Engineer: The target is a co-chaperone DjlA N-terminal domain-containing protein from Roseobacteraceae.

Target sequence: MGRNLRFWLASPFAAPFDPGDAPLALGALLLRASRTDHAGLFAEPATFEAVLALCYDLTAREASEMREACERVEAVAPDCASFAEILQRAVGLSDRQRFALSLHQVLLAVGPSQNPQLEALSKLFLGAHSATNPAPLRAG

Starting minibinder sequence: MSKKEEKKEEKERLERRFIRFLYSYLRAVEFIRRGEGGEEAPRLARLYAPILRRIIRRARRRFGEEELREFLARVYRMFFL

In silico complex, binder last:
């Protein structure tokens, strides 16, 4: 029960995230990316909160409170590349895809000038899946 | 996709979201019970509780009381047995 709470509160380099922690970890990675390699991605805090709200079906108040929690996780998280690697191992592809899709949808609604950043951010969350192996199966 | 398949997928997404947030909520509550986690554990519990309540209300509206009770029984076995 308590193995991954230590990662958030005391030790960002501890054991891989528990699946139950995925929402905060994915949000924290996005915050870290928006403050480093993708500076200016969220000109307004409301845009980041909209990603959370869309992905997790939150009210505006819930999204704001989750953003604050994501900020606390980000403050103790490892560097962006290390963080992304940990999340790709610990968080299932379905969750990472839904988060990336929500990010894509929100950023496209803001404006098409975000397209170059969307590909790089998709790789951050999806890893090799987006780069090498498109899904081969089509529903009939 | 048929409307029945779309509703089934909606239910499964809602169920997965509930399980995901419930796990984090129960972790926070356990830390509170042990007197650990400082101020962060109560903050997380306050964040997750209303989200969980909203999921329950939506599941009741969309899928009915019987489906909800069956789901919660599965959840109880998952986390407490």
């Amino acid at each position: 029960m308590g193995r991954n709470l230590r990662f958030w509160l005391a030790s960002p380099f501890a054991a891989p995230f528990d699946p139950g922690d995925a929402p905060l970890a994915l949000g924290a990675l996005l915050l870290r990316a928006s403050r480093t390699d993708h500076a200016g991605l969220f000109a307004e805090p409301a845009t980041f909160e909209a990603v959370l709200a869309l992905c997790y079906d939150l009210t505006a108040r819930e999204a704001s409170e989750m953003r604050e929690a994501c900020e606390r996780v980000e403050a103790v998280a490892p560097d962006c590349a290390s963080f992304a690697e940990i999340l790709q191992r610990a968080v299932g592809l379905s969750d990472r895809q839904r988060f990336a899709l929500s990010l894509h949808q929100v950023l496209l609604a803001v404006g098409p000038s975000q397209n170059p950043q969307l590909e790089a951010l998709s790789k951050l969350f999806l890893g090799a899946h987006s780069a090498t192996n498109p899904a081969p199966l089509r529903a009939g | 996709m048929s409307k029945k398949e779309e509703k089934k997928e909606e239910k499964e997404r809602l169920e997965r979201r509930f399980i995901r947030f419930l796990y984090s909520y129960l972790r926070a509550v356990e830390f509170i019970r042990r007197g650990e986690g400082g101020e962060e554990a109560p903050r997380l519990a306050r964040l997750y509780a209303p989200i969980l309540r909203r999921i329950i209300r939506r599941a009741r509206r969309r899928f009915g009381e019987e489906e909800l009770r069956e789901f919660l029984a599965r959840v109880y076995r998952m986390f407490f047995l």

All structures and outcomes here come from computed predictions of the interface, not from measurement.

What does Phe21→Val do, in the binder's first helix?

Analyst: It ranks far worse than the starting design, which remains our reference. Phe21 lies against target Pro23, Tyr56 and Met66, and with valine the binder cannot be placed reliably. A short, branched side chain probably fails to fill the hydrophobic patch that the ring covers.

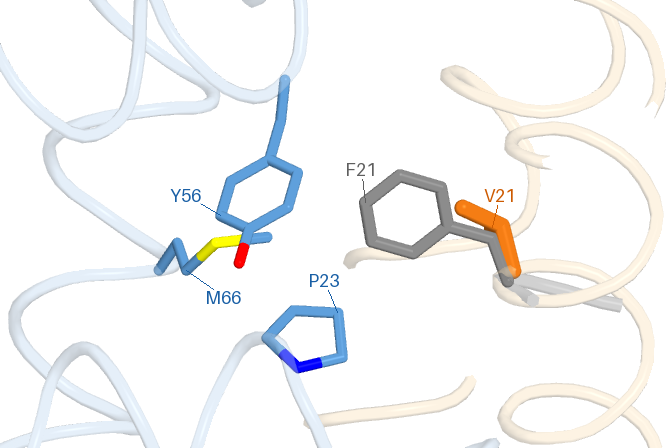
Phe21→Val on the earlier pose near target Pro23, Tyr56 and Met66, with the old side chain gray, the new one orange and target residues blue. Each close-up shows one of several predicted models, with close polar atoms joined by dashes; the description keeps to bonds found in a majority of the models.

Engineer: And Arg54→Met, in the second helix?

Analyst: The modelled interface deteriorates sharply. Arg54 forms a salt bridge with target Glu62, hydrogen bonds to the backbone of target Asp57 and rests on nearby Thr59. Methionine is long but can make neither polar interaction, which may be why no dependable pose emerges.

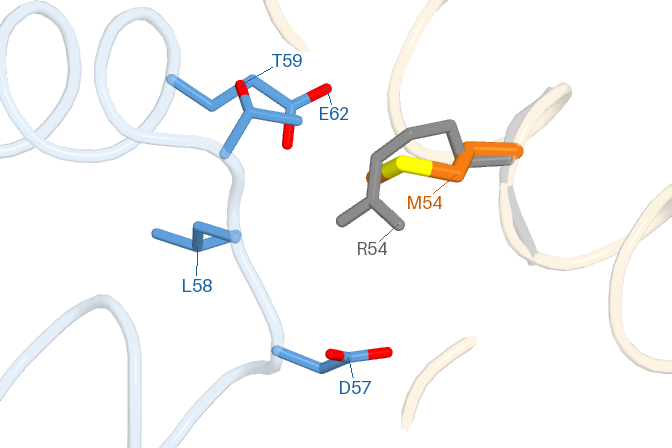
Arg54→Met on the earlier pose, beside target Asp57, Thr59 and Glu62.

Engineer: How does Arg13→Tyr + Arg20→Gln fare, both in the first helix?

Analyst: It ranks better and becomes the reference. Arg13 sits near the like charge of target Arg98, whereas Tyr13 packs against that residue and hydrogen bonds to the backbone of target Cys55. Gln20 replaces a salt bridge to target Asp95 with a hydrogen bond, and as the pose shifts, binder Arg16 takes over the bridge. Less repulsion may help, but neither mutation can be credited alone.

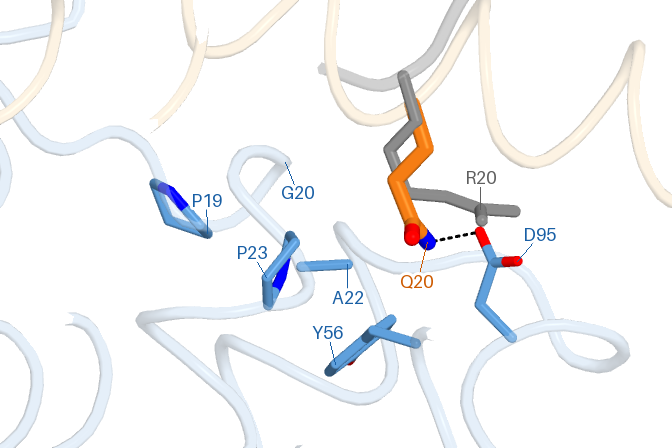
Arg20→Gln among target Ala22, Pro23, Tyr56 and Asp95.

Engineer: From there, what about Gln20→Arg + Ile51→Thr, one in each helix?

Analyst: That variant ranks far worse, and its placement is uncertain. In the reference, Gln20 hydrogen bonds to target Asp95, and Ile51 sits against target Leu58 and Glu62. Since the starting design accommodates Arg20, the smaller, more polar threonine is the likelier cause.

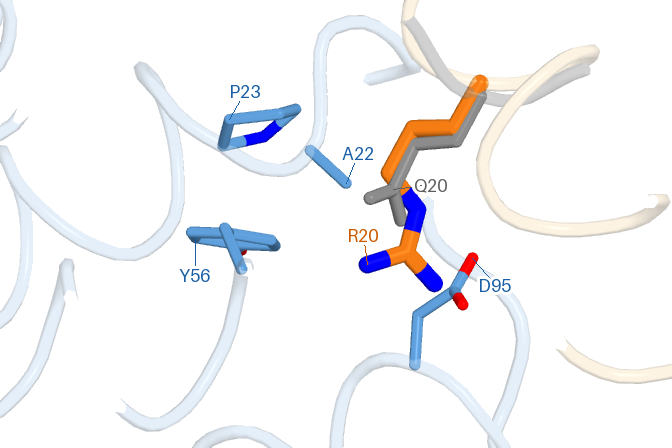
Gln20→Arg on the earlier pose, near target Pro23, Tyr56 and Asp95.

Engineer: What happens with Gln20→Glu + Tyr23→Arg, along the first helix?

Analyst: The modelled interface deteriorates. Glu20 touches target Pro23 but puts a negative charge beside target Asp95, which loses its salt bridge to binder Arg16. Arg23 finds no lasting partner, where tyrosine lies on target Asp18 and Gly20. Repulsion and lost packing could both contribute.

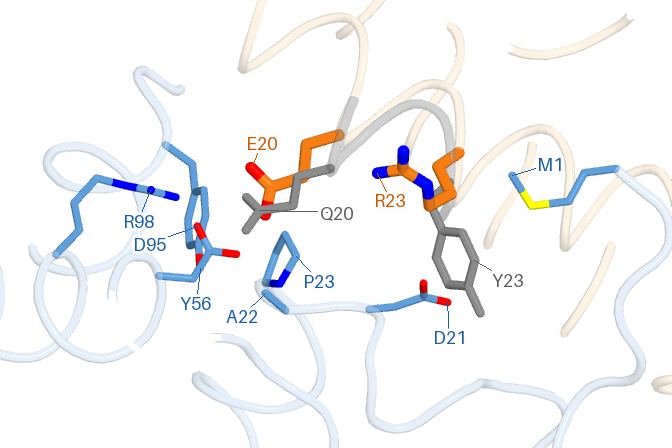
Gln20→Glu + Tyr23→Arg with target Asp21, Pro23, Asp95 and Arg98.

Engineer: And Arg17→His in the first helix with Leu44→Met in the second?

Analyst: Arg17→His + Leu44→Met ranks far worse. His17 keeps arginine's contact with target Tyr56, and Met44 settles against target Leu24, which leucine only grazes. Binder Leu47 loses its contact with target Glu62, but these modest changes hardly explain so large a drop.

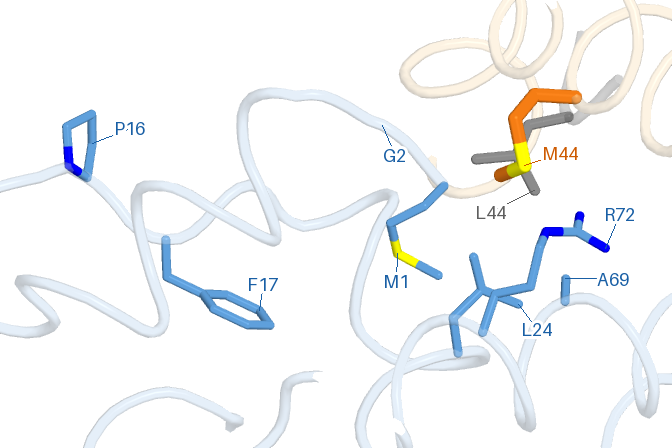
Leu44→Met among target Pro16, Phe17, Leu24 and Ala69.

Engineer: What about Arg17→His + Leu44→Met + Pro50→Ser, which adds a second-helix mutation to that pair?

Analyst: It ranks worse than the reference, though by less than the pair alone. His17 still meets target Tyr56, and Met44 now lies on target Ala69. Ser50 hydrogen bonds to target Glu62, which proline scarcely reaches. That bond, or the removal of proline from a helix, may account for the partial recovery.

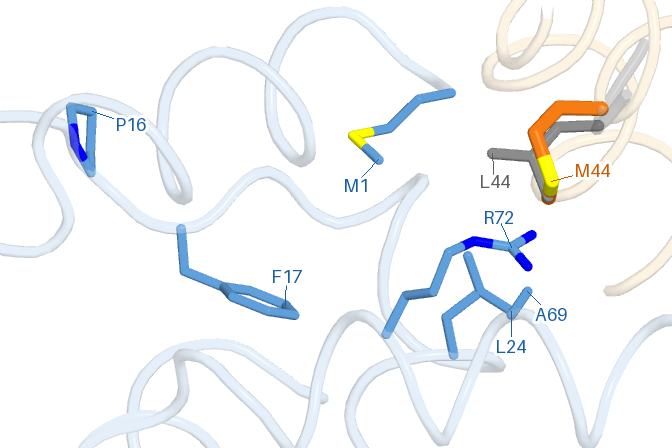
Leu44→Met in this variant, with target Leu24, Ala69 and Arg72.

Engineer: How does Leu44→Val do by itself?

Analyst: It ranks worse. Valine exchanges faint contacts with target Leu24 and Ala69 for faint ones with target Met1 and Gly2. Binder Arg54 gains a salt bridge to target Asp57, but binder Glu40 and Leu47 lose packing against target Arg72 and Glu62, respectively. Those losses may outweigh the gains.

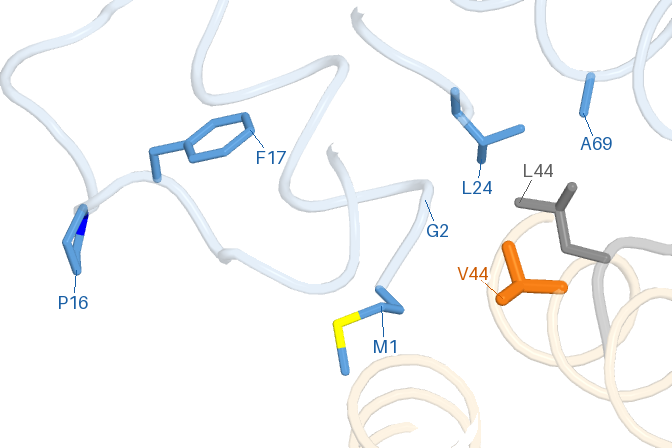
Leu44→Val with target Met1, Gly2, Leu24 and Ala69.

Engineer: And Arg34→Tyr + Leu44→Arg?

Analyst: The ranking is essentially unchanged, so the reference stays. Tyr34, in the first helix, just brushes target Leu9, where arginine has no stable partner. Arg44 reaches three target residues, bridging to Asp21, bonding to the Pro16 backbone and lying along Leu24. However, the pose shifts and binder Tyr23 and Leu47 each lose some packing, so the effects may cancel.

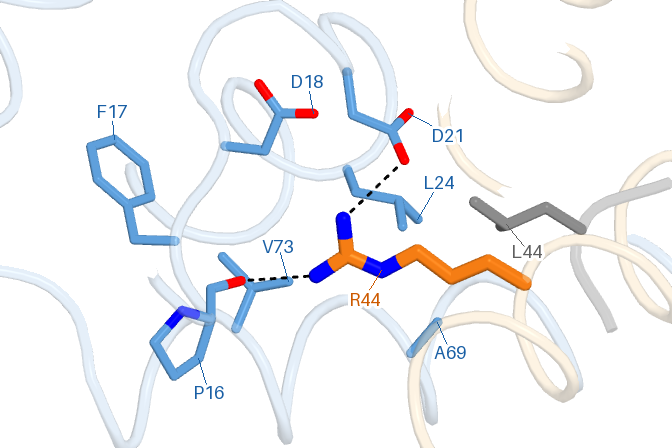
Leu44→Arg beside target Pro16, Asp21 and Leu24.

Engineer: What comes of Arg16→Thr + Leu47→Gln, in the first and second helices?

Analyst: The modelled interface deteriorates badly, leaving no trustworthy pose. Arg16 normally bonds to target Ser94 and Asp95, while Leu47 rests across target Glu62, Glu65 and Met66. Threonine cannot make the salt bridge and glutamine is less hydrophobic than leucine, so either could be responsible.

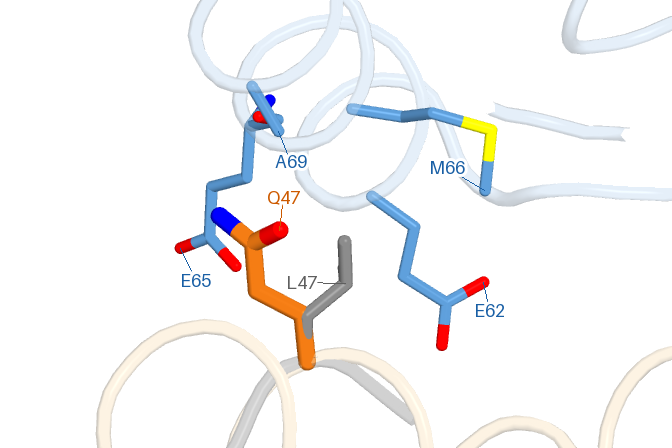
Leu47→Gln on the earlier pose, facing target Glu62, Glu65 and Met66.

Engineer: What does Ile51→His do alone?

Analyst: It ranks far worse, with no reliable placement of the binder. Isoleucine fits against target Leu58 and Glu62, and a flat, polar ring probably suits that space poorly. This single mutation shows that position 51 is sensitive in its own right.

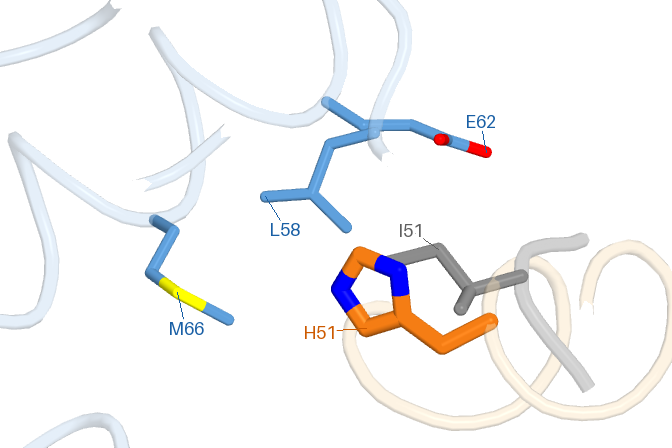
Ile51→His near target Leu58, Glu62 and Met66.

Engineer: And Arg17→Lys + Arg34→Lys + Ile51→Val?

Analyst: This also ranks far worse, conservative as the mutations are. Lys17 keeps the contact with target Tyr56, adding a bond to its backbone and a salt bridge to target Asp57. Position 34 still has no steady partner, and Val51 retains isoleucine's contacts with target Leu58 and Glu62. The contacts do not explain the decline.

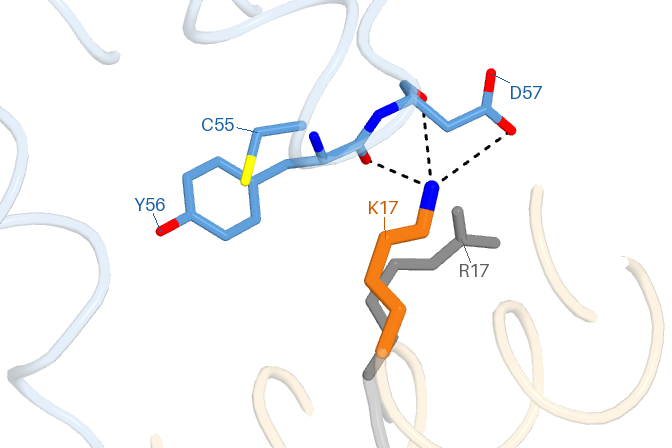
Arg17→Lys beside target Cys55, Tyr56 and Asp57.

Engineer: How about Leu44→Tyr?

Analyst: The modelled interface deteriorates. The ring lies against target Leu9, Leu24 and Ala69, making fuller contact than leucine, but the pose shifts and binder Leu47 comes away from target Glu62. Extra bulk here may be paid for in the fit of the neighbouring helical turn.

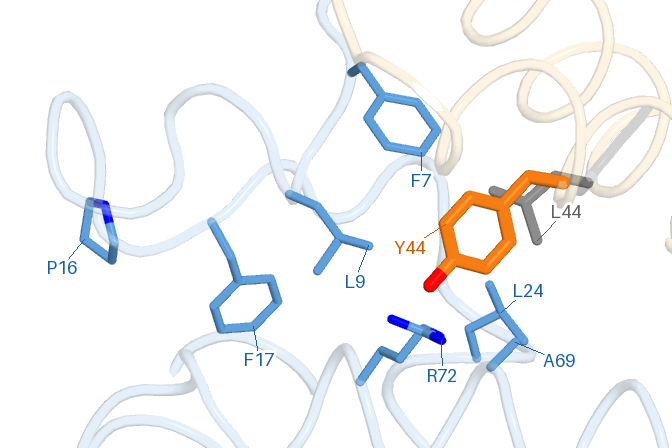
Leu44→Tyr among target Leu9, Leu24 and Ala69.

Engineer: What is the result of Glu40→Trp + Ala41→Ile + Ile51→Arg, all in the second helix?

Analyst: It ranks far worse and yields no credible pose. Tryptophan cannot keep Glu40's salt bridge to target Arg72, Ile41 adds bulk where alanine has no regular contact, and Arg51 brings charge to a site beside target Leu58. The result fits the sensitivity of position 51, though any of the three may contribute.

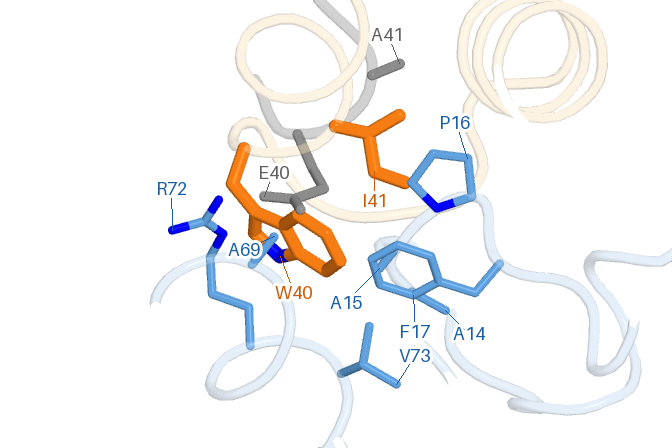
Glu40→Trp + Ala41→Ile on the earlier pose, near target Ala15, Pro16 and Arg72.

Engineer: And Tyr23→Phe + Arg34→Met + Arg43→Trp?

Analyst: The modelled interface deteriorates severely, and the binder's position becomes uncertain. In the reference, Tyr23 lies on target Asp18 and Gly20, Arg34 has no consistent partner, and Arg43 in the second helix touches target Arg72 despite their like charges. Removing that repulsion does not rescue the combination, perhaps because of tryptophan's bulk or the lost tyrosine hydroxyl.

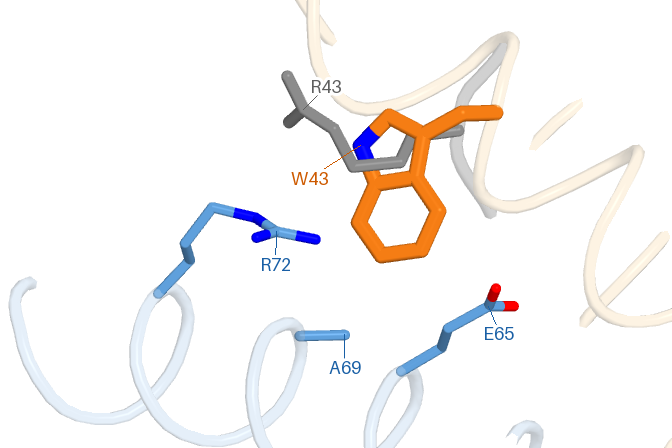
Arg43→Trp on the earlier pose, with target Glu65, Ala69 and Arg72.

Engineer: Where does Gln20→Arg + Leu47→Ile land?

Analyst: It ranks far worse, again without a dependable pose. The mutations alter Gln20's link to target Asp95 and Leu47's seat on target Glu62, Glu65 and Met66. Isoleucine branches closer to the backbone and may fit that seat poorly, but its effect cannot be separated from arginine's.

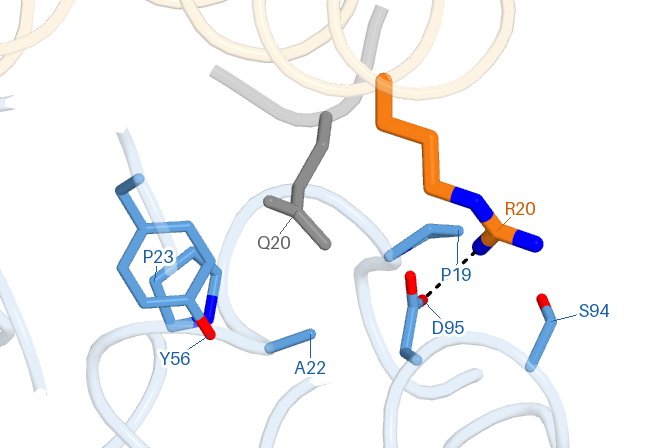
Gln20→Arg among target Pro23, Tyr56, Ser94 and Asp95.

Engineer: What does Ser24→Gly do, in the first helix?

Analyst: The modelled interface improves, making this the new reference. Serine and glycine both only skim target Asp21, but the pose shifts, and binder Tyr23, Phe31 and Tyr48 gain contacts with target Trp8, Pro12 and Asp21, respectively. Glycine usually costs helix stability, yet here losing the side chain may let the target's loop settle against those aromatic residues.

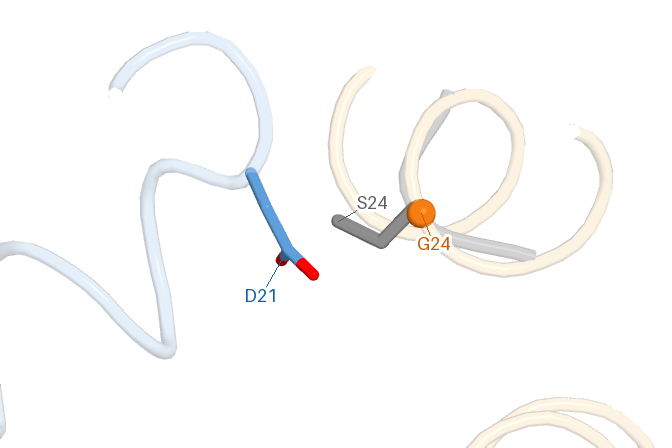
Ser24→Gly beside target Asp21, with the old binder laid onto the new pose.

Engineer: With Gly24 in place, how does Tyr13→Arg + Arg17→His + Pro50→Tyr fare?

Analyst: It ranks better, and all three mutations pass into the reference. In a shifted pose, the restored Arg13 forms a salt bridge with target Asp57. His17 keeps the contact with target Tyr56 and adds hydrogen bonds to the target's Asp57 and Cys55 backbone. Tyr50 lies against target Glu62, which proline only grazes.

These gains seem to outweigh losses such as binder Arg16's bridge to target Asp95. His17 also appears in variants that rank worse, so its value may depend on its neighbours, and no single mutation earns the credit.

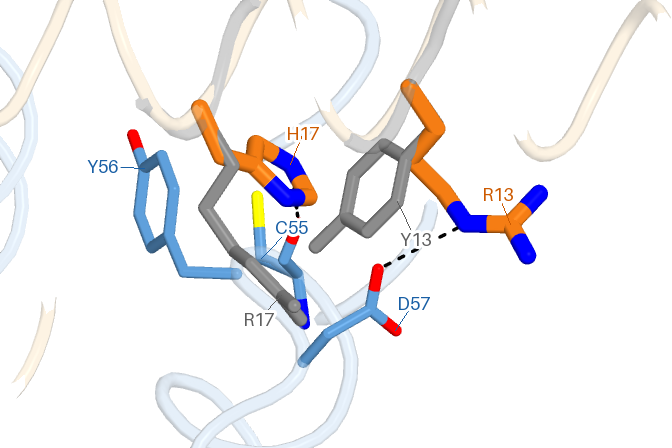
Arg17→His + Tyr13→Arg near target Cys55, Tyr56 and Asp57, with the old binder laid onto the new pose.

Engineer: And Phe21→Asn + Tyr23→Arg?

Analyst: That ranks far worse, with no convincing placement. In the reference, Phe21 sits against target Pro23, Tyr56 and Leu58, while Tyr23 hydrogen bonds to target Asp18 and covers Gly20 and Asp21 in the same loop. Replacing both rings with polar side chains probably strips away central packing.

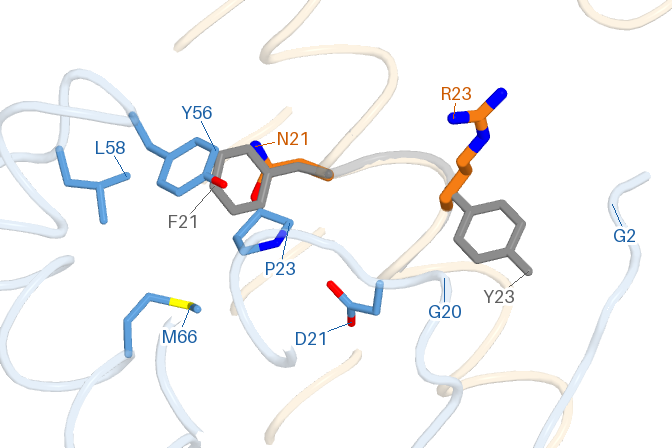
Phe21→Asn + Tyr23→Arg on the earlier pose, with target Gly20, Asp21, Pro23, Tyr56 and Leu58.

Engineer: Which design is best overall?

Analyst: The one that differs from the start by Arg17→His + Arg20→Gln + Ser24→Gly + Pro50→Tyr, with position 13 back at arginine. It ranks far better than the starting design, and its interface is predicted with confidence.

Its sequence is: MSKKEEKKEEKERLERHFIQFLYGYLRAVEFIRRGEGGEEAPRLARLYAYILRRIIRRARRRFGEEELREFLARVYRMFFL

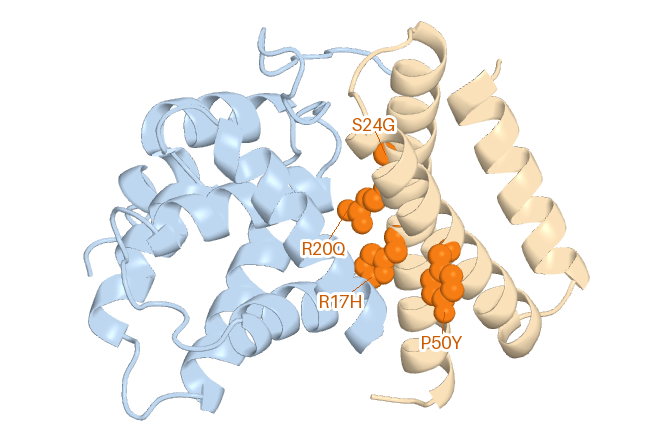
The whole final complex, with the target pale blue, the binder pale orange and side chains that differ from the start as orange spheres.

Engineer: So what does this target want from a binder?

Analyst: The predictions favor a hydrophobic centre with matched polar groups around it. Single mutations give the clearest support to three binder positions: an aromatic Phe21 against target Pro23 and Tyr56, an aliphatic Ile51 by target Glu62, and a positive Arg54 linking that glutamate to the backbone of target Asp57. They also favor glycine over serine at 24, facing the target's loop.

Combined mutations give less direct support to Leu47 on target Met66, Tyr23 on target Asp18, a neutral Gln20 bonding to target Asp95, and an acidic Glu40 opposite target Arg72. Binder Arg13, His17 and Tyr50 are favored as a set, engaging target Asp57 and Glu62.

The predictions argue against shrinking binder position 21, putting polar side chains at 51 or removing the charge at 54, and more tentatively against an acid at 20 or arginine at 23. At 44, no variant carrying a replacement outranks leucine, even when it touches more of the target, so a new contact needs to be weighed against what it disturbs elsewhere.